The target is steroid Delta-isomerase from Actinomycetes.

Target sequence: MTTVEPDITAAITATVTAYLDAVSRGSSADIAALYAENGTLEDPVGSEPVVGREAIAAFFGALEGRTQEIELLTLRVSGSSAAFHFRVVTPMGDKIYEVSPIDVMTFDENAKITSTRAFWAMSDMAVR

Starting nanobody, numbered sequentially along the chain: DVQLVESGGGLVQAGGSLRLSCAASGFTFSDAFMYWGRQAPGKGREWVSFISSSGGIIAYASSVKGRFTISRDNAKNTLYLQMNNLKPEDTALYYCAKADIGSTTVSLSWGQGTQVTVSS

Here is the predicted structure of the unmutated complex.
């Protein structure tokens, strides 16, 4: 068995990918668990920030029981921050919603999310 | 104890292919997010690809997208990386990793790596 030393860049990558997986599965609890206790969410940017794990779980509660198709298009990690572009396809009833936001996240020393700012607007949404 | 053993590296001419394997034990492989990373001499460790526990989410670093394919066989506790159209800049020690997603900490456990050397 080989355990290498912690690599904050790799741990941040793991948090981002776990976040995308949790969104794909529609698990609000798993999403919220990736945040630091006082983590914040601004989605989209310009909205009233959502503060704290409980509020973030409530925010993502609309996803419960639904699966989303997600593709990570680009990820950049720099210091204790990450920026990533991803595509989300969400079937809802007889319609399909698609958007490709860019998120910027900051992280604490344990690679838990301290803030998320999600860049997208309604004009970016495709409905079919 | 988490154990990750990479194999399949070697010397290959540019344009060639290699398939790396990572045999995993000491944890429930089917629940784990798995990663490939690499480290060229004198450089920091760079992520290469990841695959979610079910295989439903896969991503690649832009430098390898379209040439490398990650896969997993949960029944055999094995992670794979198919590397095609190899280039000299792909020369590196390649590591697989398991992510540990805890309530307060996210961390990775890495294998010892397998050397890939691409000659021009």
């Amino acid at each position: 068995m080989t355990t290498v030393e912690p690599d904050i860049t790799a741990a941040i990558t793991a948090t981002v990918t776990a976040y995308l997986d949790a969104v794909s599965r529609g698990s609000s609890a798993d999403i919220a668990a990736l945040y630091a206790e006082n983590g914040t969410l601004e989605d989209p940017v310009g909205s009233e920030p959502v503060v704290g794990r409980e509020a973030i779980a409530a925010f993502f509660g609309a996803l419960e029981g639904r699966t989303q198709e997600i593709e990570l298009l680009t990820l950049r990690v720099s210091g204790s921050s990450a920026a990533f572009h991803f595509r989300v396809v969400t079937p809802m009833g007889d319609k399909i919603y698609e958007v490709s936001p860019i998120d910027v996240m900051t992280f604490d020393e344990n690679a838990k999310i301290t803030s998320t700012r999600a860049f997208w607007a309604m004009s970016d949404m495709a409905v079919r | 104890d988490v154990q990750l053993v990479e194999s399949g590296g070697g010397l290959v001419q540019a344009g060639g292919s290699l398939r790396l394997s990572c045999a995993a034990s000491g944890f429930t492989f089917s629940d784990a997010f798995m990663y490939w990373g690499r480290q060229a001499p004198g450089k920091g460790r760079e992520w290469v690809s990841f695959i979610s526990s079910s295989g439903g989410i896969i991503a690649y670093a832009s430098s390898v997208k379209g040439r490398f394919t990650i896969s997993r066989d949960n029944a055999k506790n094995t992670l794979y990386l198919q590397m095609n159209n190899l280039k000299p800049e792909d020369t590196a020690l390649y590591y697989c990793a398991k992510a540990d997603i805890g309530s307060t900490t996210v961390s990775l456990s890495w294998g010892q790596g397998t050397q890939v050397t691409v000659s021009s």

Every structure and effect reported here rests on computational prediction, not measurement.

Candidate 1 carries F33N, I57N, I101L and T105P. Its predicted recognition of the target is far poorer than that of the starting design, which serves as the reference. In the reference, F33 in CDR1 lies against target T17, A18 and D21, and I57 in CDR2 against target L20 and D21. In CDR3, I101 grazes the surface and T105 meets target N110. The variant cannot be placed reliably. Losing two hydrophobic side chains along one helix is a plausible cause, but the four mutations are not separated.

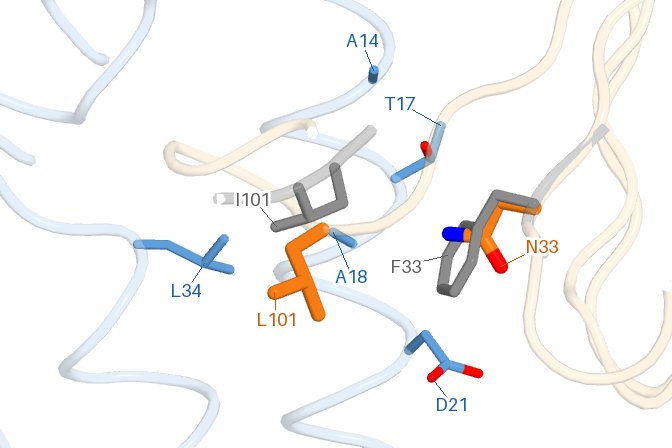
F33N and I101L overlaid on the reference pose, with old side chains gray, new ones orange, and target A14, T17, A18, D21 and L34 blue. Each close-up shows one of several predicted models, with close polar atoms joined by dashes; the text goes by what most predictions agree on, which may be fewer bonds.

Candidate 2, the F50H, A59Q and I101L variant, shows far poorer predicted binding. In the reference CDR2, F50 rests on target T17 and A59 on target L72. Both become more polar, which may suit these packing contacts badly, while I101L reshapes a marginal contact. No dependable binding mode emerges to show which mutation matters.

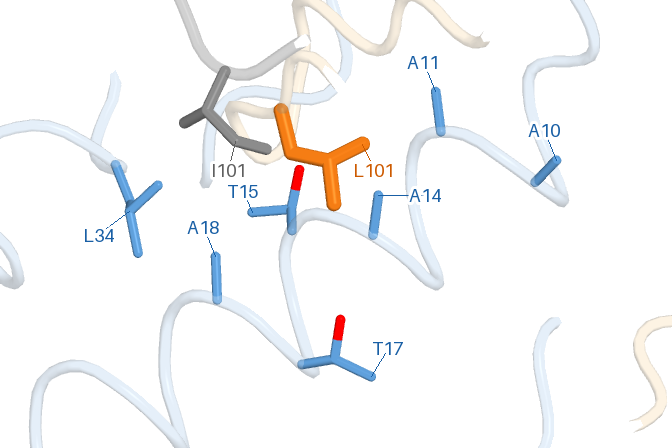
I101L overlaid on the reference pose, near target A14, T15, A18 and L34.

In candidate 3, F33N alone is predicted to make the binder far inferior to the reference. The phenyl ring spans target T17, A18 and D21, and with asparagine in its place the binder's position becomes uncertain. A small amide probably cannot cover this stretch of helix. This loss could be enough to account for candidate 1.

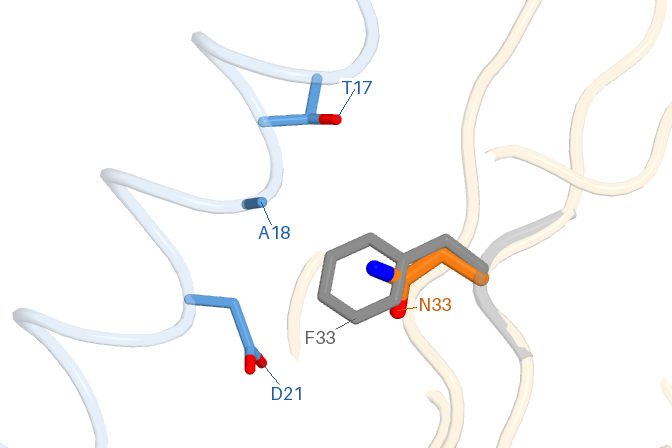
F33N overlaid on the reference pose, facing target T17, A18 and D21.

Candidate 4, with I57E, G102K, V106L and L108Y, is a much weaker predicted hit than the reference. It has no reliable placement, so only the old contacts offer clues. I57E would put an acid beside target D21, and G102K a positive charge where the binder backbone hydrogen-bonds to target K112. The larger side chains at binder 106 and 108 might also crowd target A10 and A11.

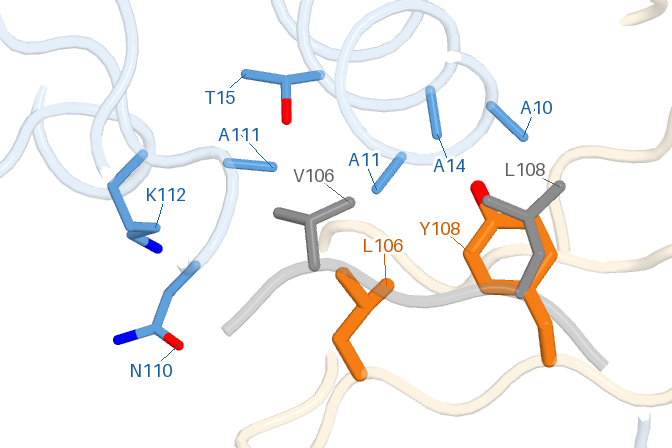
V106L and L108Y overlaid on the reference pose, near target A10, A11 and N110.

Candidate 5 is built from the reference with I57N, and is predicted to be the stronger binder. Isoleucine's packing against target L20 and D21 gives way to a hydrogen bond from asparagine to D21. A neutral donor suits a carboxylate, which probably explains the gain. The mutation was also in candidate 1, so a poor combination can conceal a helpful change. I57N is carried forward in the new reference.

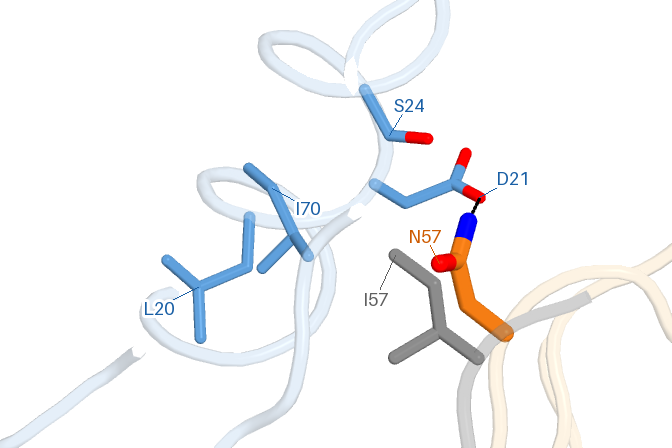
I57N beside target L20, D21, S24 and I70.

In candidate 6, with N57L, I58K, T105N and L108F, modelled recognition is far poorer than in the reference. Binder L57 contacts target L20, D21 and I70 but cannot keep the hydrogen bond. F108 reaches target P6, A10 and A14, where leucine covered A10 and A11. Binder 105 stays against target N110, and 58 has no lasting contact before or after. The lost bond may contribute, but the contacts do not explain so large a drop.

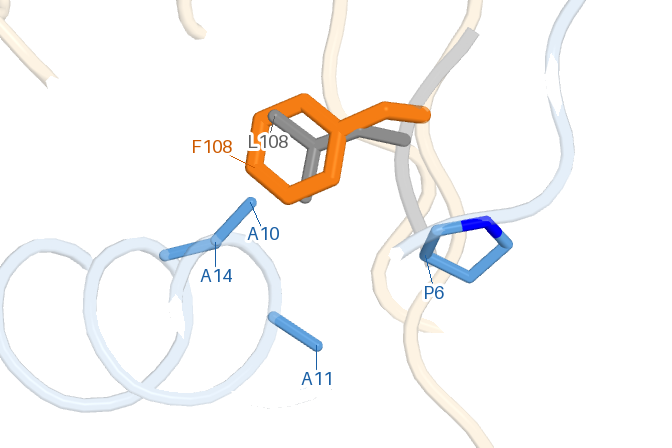
L108F among target P6, A10, A11 and A14.

Candidate 7, the F50M, N57I, S103D and T105S variant, shows better predicted binding. Binder D103 keeps the backbone hydrogen bonds that serine makes to target R53 and K112, and adds a salt bridge with R53. M50 still meets target T17, and S105 target N110. The restored I57 trades its hydrogen bond for packing on target L20, D21 and I70. The new charge pair is an attractive explanation, though it is not isolated. All four mutations pass into the reference.

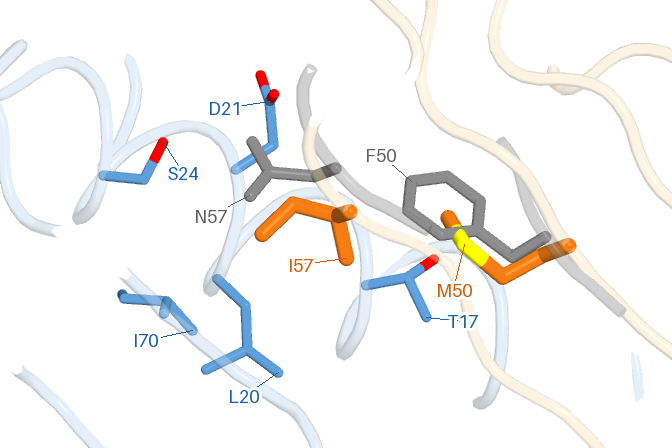
N57I and F50M with target T17, L20, D21 and I70.

In candidate 8, S109K is expected to leave the binder about on par with the reference. Neither serine nor lysine at this CDR3 position holds a contact with the target, so the added charge apparently finds no partner. The mutation is not kept.

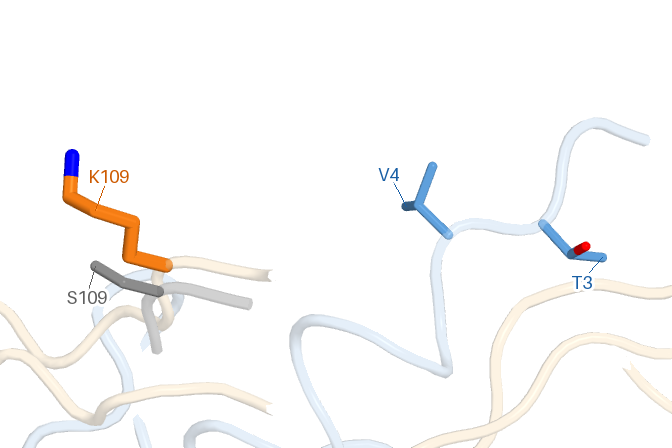
S109K with target T3 and V4.

Candidate 9, with I101N, V106F and S109A, is computed to be a much weaker hit. In the reference, V106 sits on target A11 while its backbone pairs with that of target N110. I101 only brushes target A18 and L34, and S109 has no steady partner. A phenyl ring at 106 may be too bulky to preserve the backbone pairing, but the variant gives no trustworthy pose to check this against.

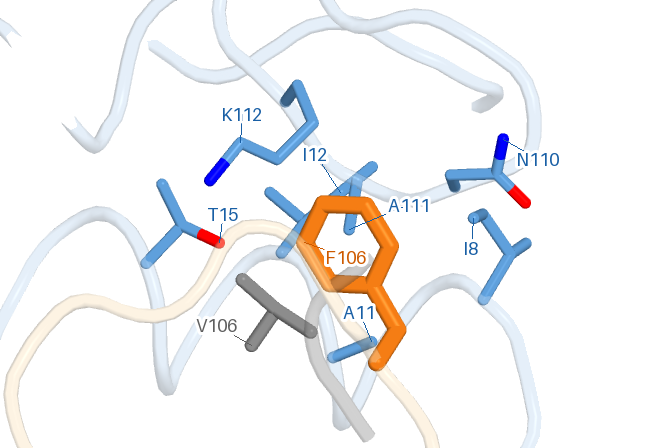
V106F overlaid on the reference pose, near target A11, T15 and N110.

Candidate 10 adds M50T, S52R and S105L to the reference, and is the weaker binder in the prediction. Binder S52 hardly reaches target D21, whereas R52 packs against it and forms a salt bridge, but also comes close to the like charge of target R25. T50 and L105 retain target T17 and N110, respectively. Elsewhere, binder I101 gains packing on target A14 and A18, and binder T104 a backbone hydrogen bond to target N110. Repulsion, or the shorter side chain at 50, may outweigh these additions.

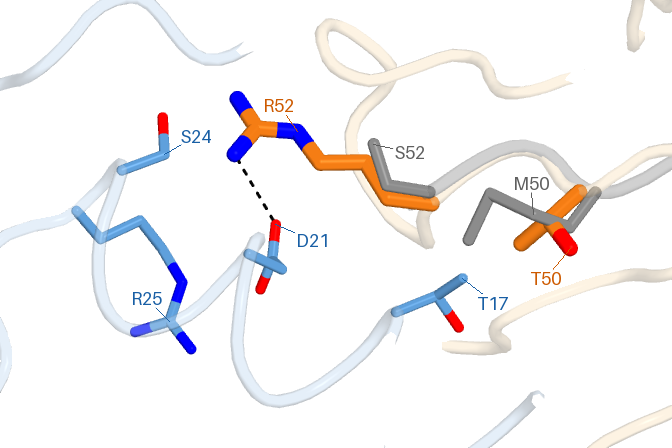
S52R and M50T with target T17, D21, S24 and R25.

In candidate 11, with F33N, G56S, D103S and S105T, predicted recognition falls far below the reference. The binder loses the ring over target T17, A18 and D21 and the charge that pairs with target R53, and no clear pose remains. G56S and S105T alter a faint contact with target I70 and packing on target N110. F33N is the leading suspect, given its effect alone.

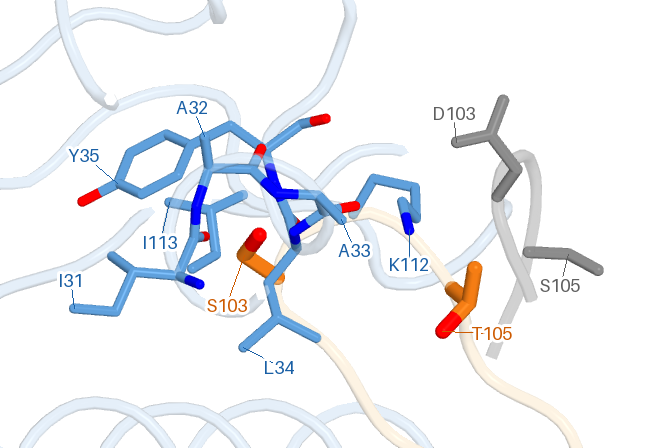
D103S and S105T overlaid on the reference pose, near target L34, Y35 and K112.

Candidate 12, the F33R, A99V and V106T variant, shows better computed binding and becomes the reference. Binder R33 keeps only target A18 of phenylalanine's partners. T106 lies against target P6 and A11, without the former backbone bond to target N110, and V99 skims target A14 as alanine did.

The whole pose also shifts. Binder V2 now meets target M1, and binder W47 and M50 meet target A10, while binder Y35, W47 and M50 let go of target A14, L75 and T17, respectively. The gain may come from this new seating and cannot be assigned to one mutation. Position 33 evidently need not be aromatic here; arginine's long chain may offer packing that asparagine cannot.

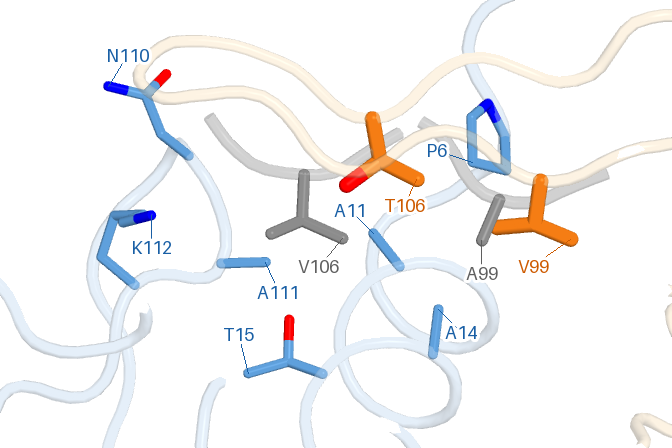
V106T and A99V with target P6, A11, A14 and N110.

In candidate 13, R33D, S52N, S54N and I101H are predicted to make the binder far inferior. In the shifted reference, R33 contacts target A18 and I101 target A14, while S52 rests on target D21 and S54 just reaches it. The variant's placement is uncertain. A short acid at 33 could lose packing and repel target D21, and the other mutations may crowd the same helix.

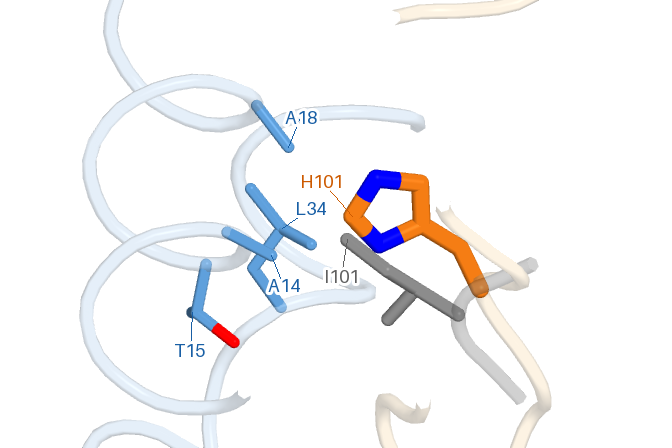
I101H with target A14, T15, A18 and L34.

Candidate 14, with S53K, I101V, T104Y and S109R, is a much weaker predicted hit than the reference. I101V shortens the side chain lying on target A14, and S109R puts a long, charged one by target M1. Binder S53 and T104, which only graze target D21 and N110 respectively, both grow considerably. Lysine might in principle pair with D21, but no convincing complex emerges, and the cause of the loss stays open.

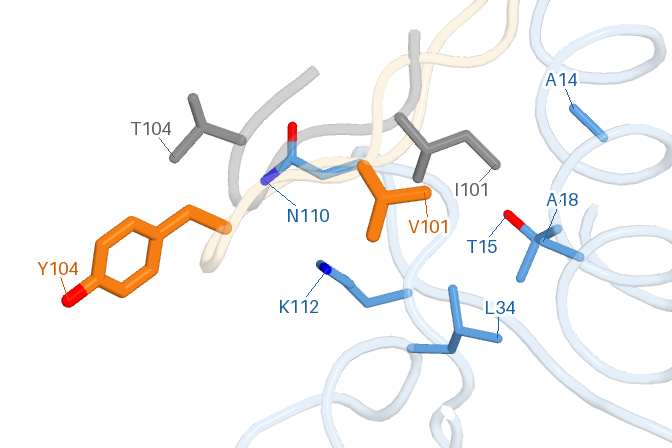
I101V and T104Y with target A14, A18, N110 and K112.

Candidate 15 is built from the reference with D103G, T104S, S105Y and S109G, and is predicted to be by far the weaker binder. Reference residues 103 to 105 make only glancing contacts around target E5, N110 and K112, and S109 rests on target M1. These contacts hardly explain why the variant lacks a well-defined pose. Two new glycines may loosen CDR3, or the tyrosine may not fit.

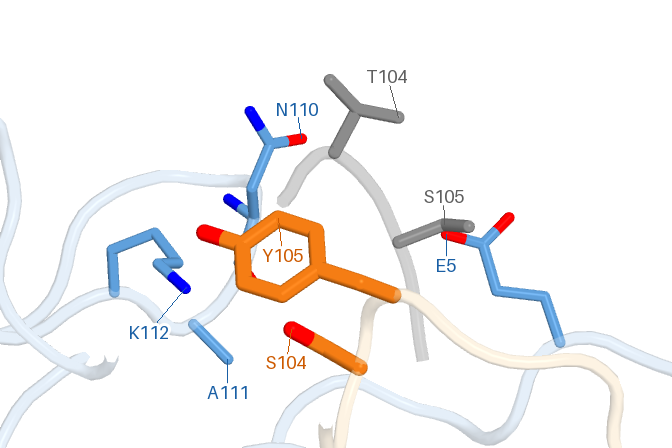
S105Y and T104S overlaid on the reference pose, near target E5, N110 and K112.

In candidate 16, the L108F variant, modelled recognition is about equal to that of the reference. Side-chain packing moves from target V4 and P6 to target A10, while the backbone-to-backbone hydrogen bond with target V4 persists. One hydrophobic contact seems to substitute for another. The reference keeps L108.

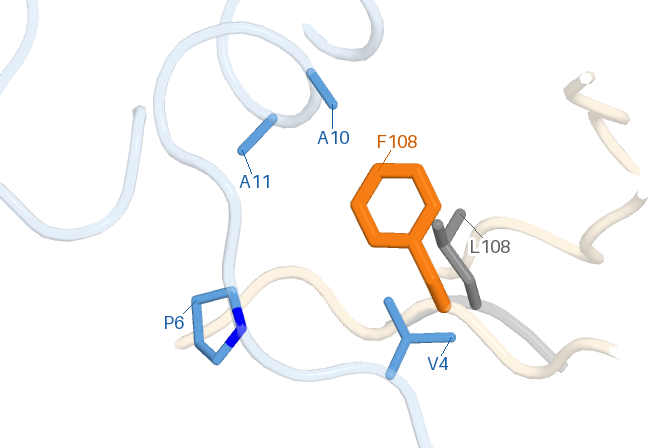
L108F with target V4, P6, A10 and A11.

Candidate 17, the T106V variant, shows poorer predicted binding. Both side chains sit against target P6 and A11, and binder S109 even gains a hydrogen bond to target T3. This reversal isolates one mutation from candidate 12 and supports threonine in the present background. The two residues are similar in shape, which points to the hydroxyl, but the contacts do not reveal its role.

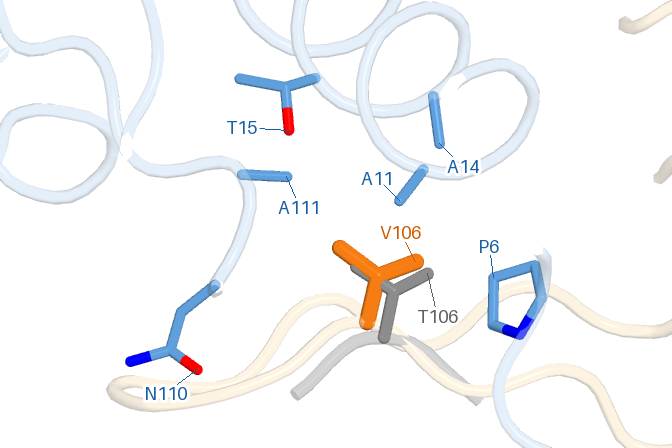
T106V with target P6, A11, T15 and N110.

In candidate 18, S52K, T106L and S109Q are expected to make the binder far inferior to the reference. All three enlarge side chains that already touch the target, at D21, at P6 and A11, and at M1, respectively, and the variant cannot be positioned with confidence. Leucine at 106 drops the hydroxyl while adding bulk, and lysine at 52 might approach target R25 as arginine did. Neither explanation is tested alone.

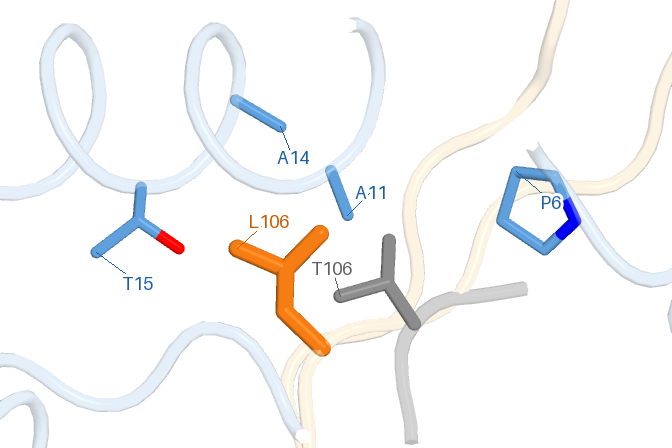
T106L with target P6, A11, A14 and T15.

The best design overall is candidate 12, which differs from the start by F33R, F50M, A99V, S103D, T105S and V106T. It is predicted to bind far better than the starting nanobody, and its interface is modelled with confidence.

Final sequence: DVQLVESGGGLVQAGGSLRLSCAASGFTFSDARMYWGRQAPGKGREWVSMISSSGGIIAYASSVKGRFTISRDNAKNTLYLQMNNLKPEDTALYYCAKVDIGDTSTSLSWGQGTQVTVSS

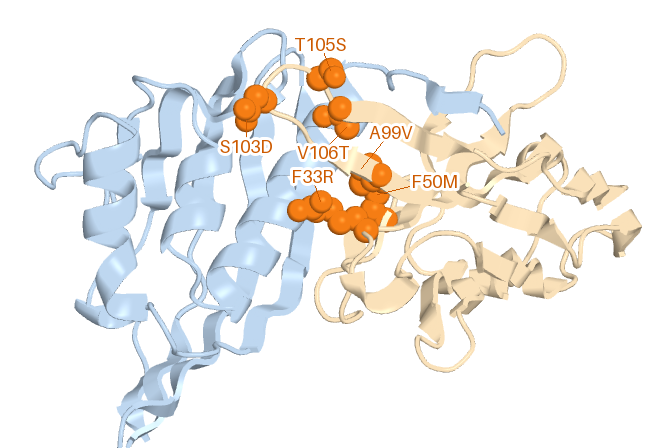
The final complex, with the target pale blue, the binder pale orange and the side chains that differ from the start as orange spheres.

The predictions favor a binder that covers the target helix from A10 to D21, largely through nonpolar packing. Binder W47 and M50 cover target A10 and T13, M50 and I101 meet target A14, and I57 spans target T17, L20, D21 and I70. Asparagine at 57 is favored over isoleucine in the starting background, where it hydrogen-bonds to target D21. Binder 33 appears to need a large side chain that reaches target A18, phenylalanine in the first pose or arginine in the shifted one. Serine at 52 suits the space beside target D21.

The favored pose also holds the target's N-terminal segment. Binder L108 and W110 pair their backbones with target V4 and T2, and binder V2, L4 and S109 gather around target M1. Position 108 accepts leucine or phenylalanine in this pose, while 106 prefers threonine to valine against target P6 and A11. Elsewhere, binder K65 hydrogen-bonds to the backbone of target L73. Binder D103 is retained, but its earlier salt bridge is absent from the final interface.

The clearest thing the predictions disfavor is asparagine at binder 33. Aspartate there, large hydrophobic residues at 106, long positive side chains at 52 near target R25, and added glycines in CDR3 also look best avoided, although that evidence comes only from combined mutations.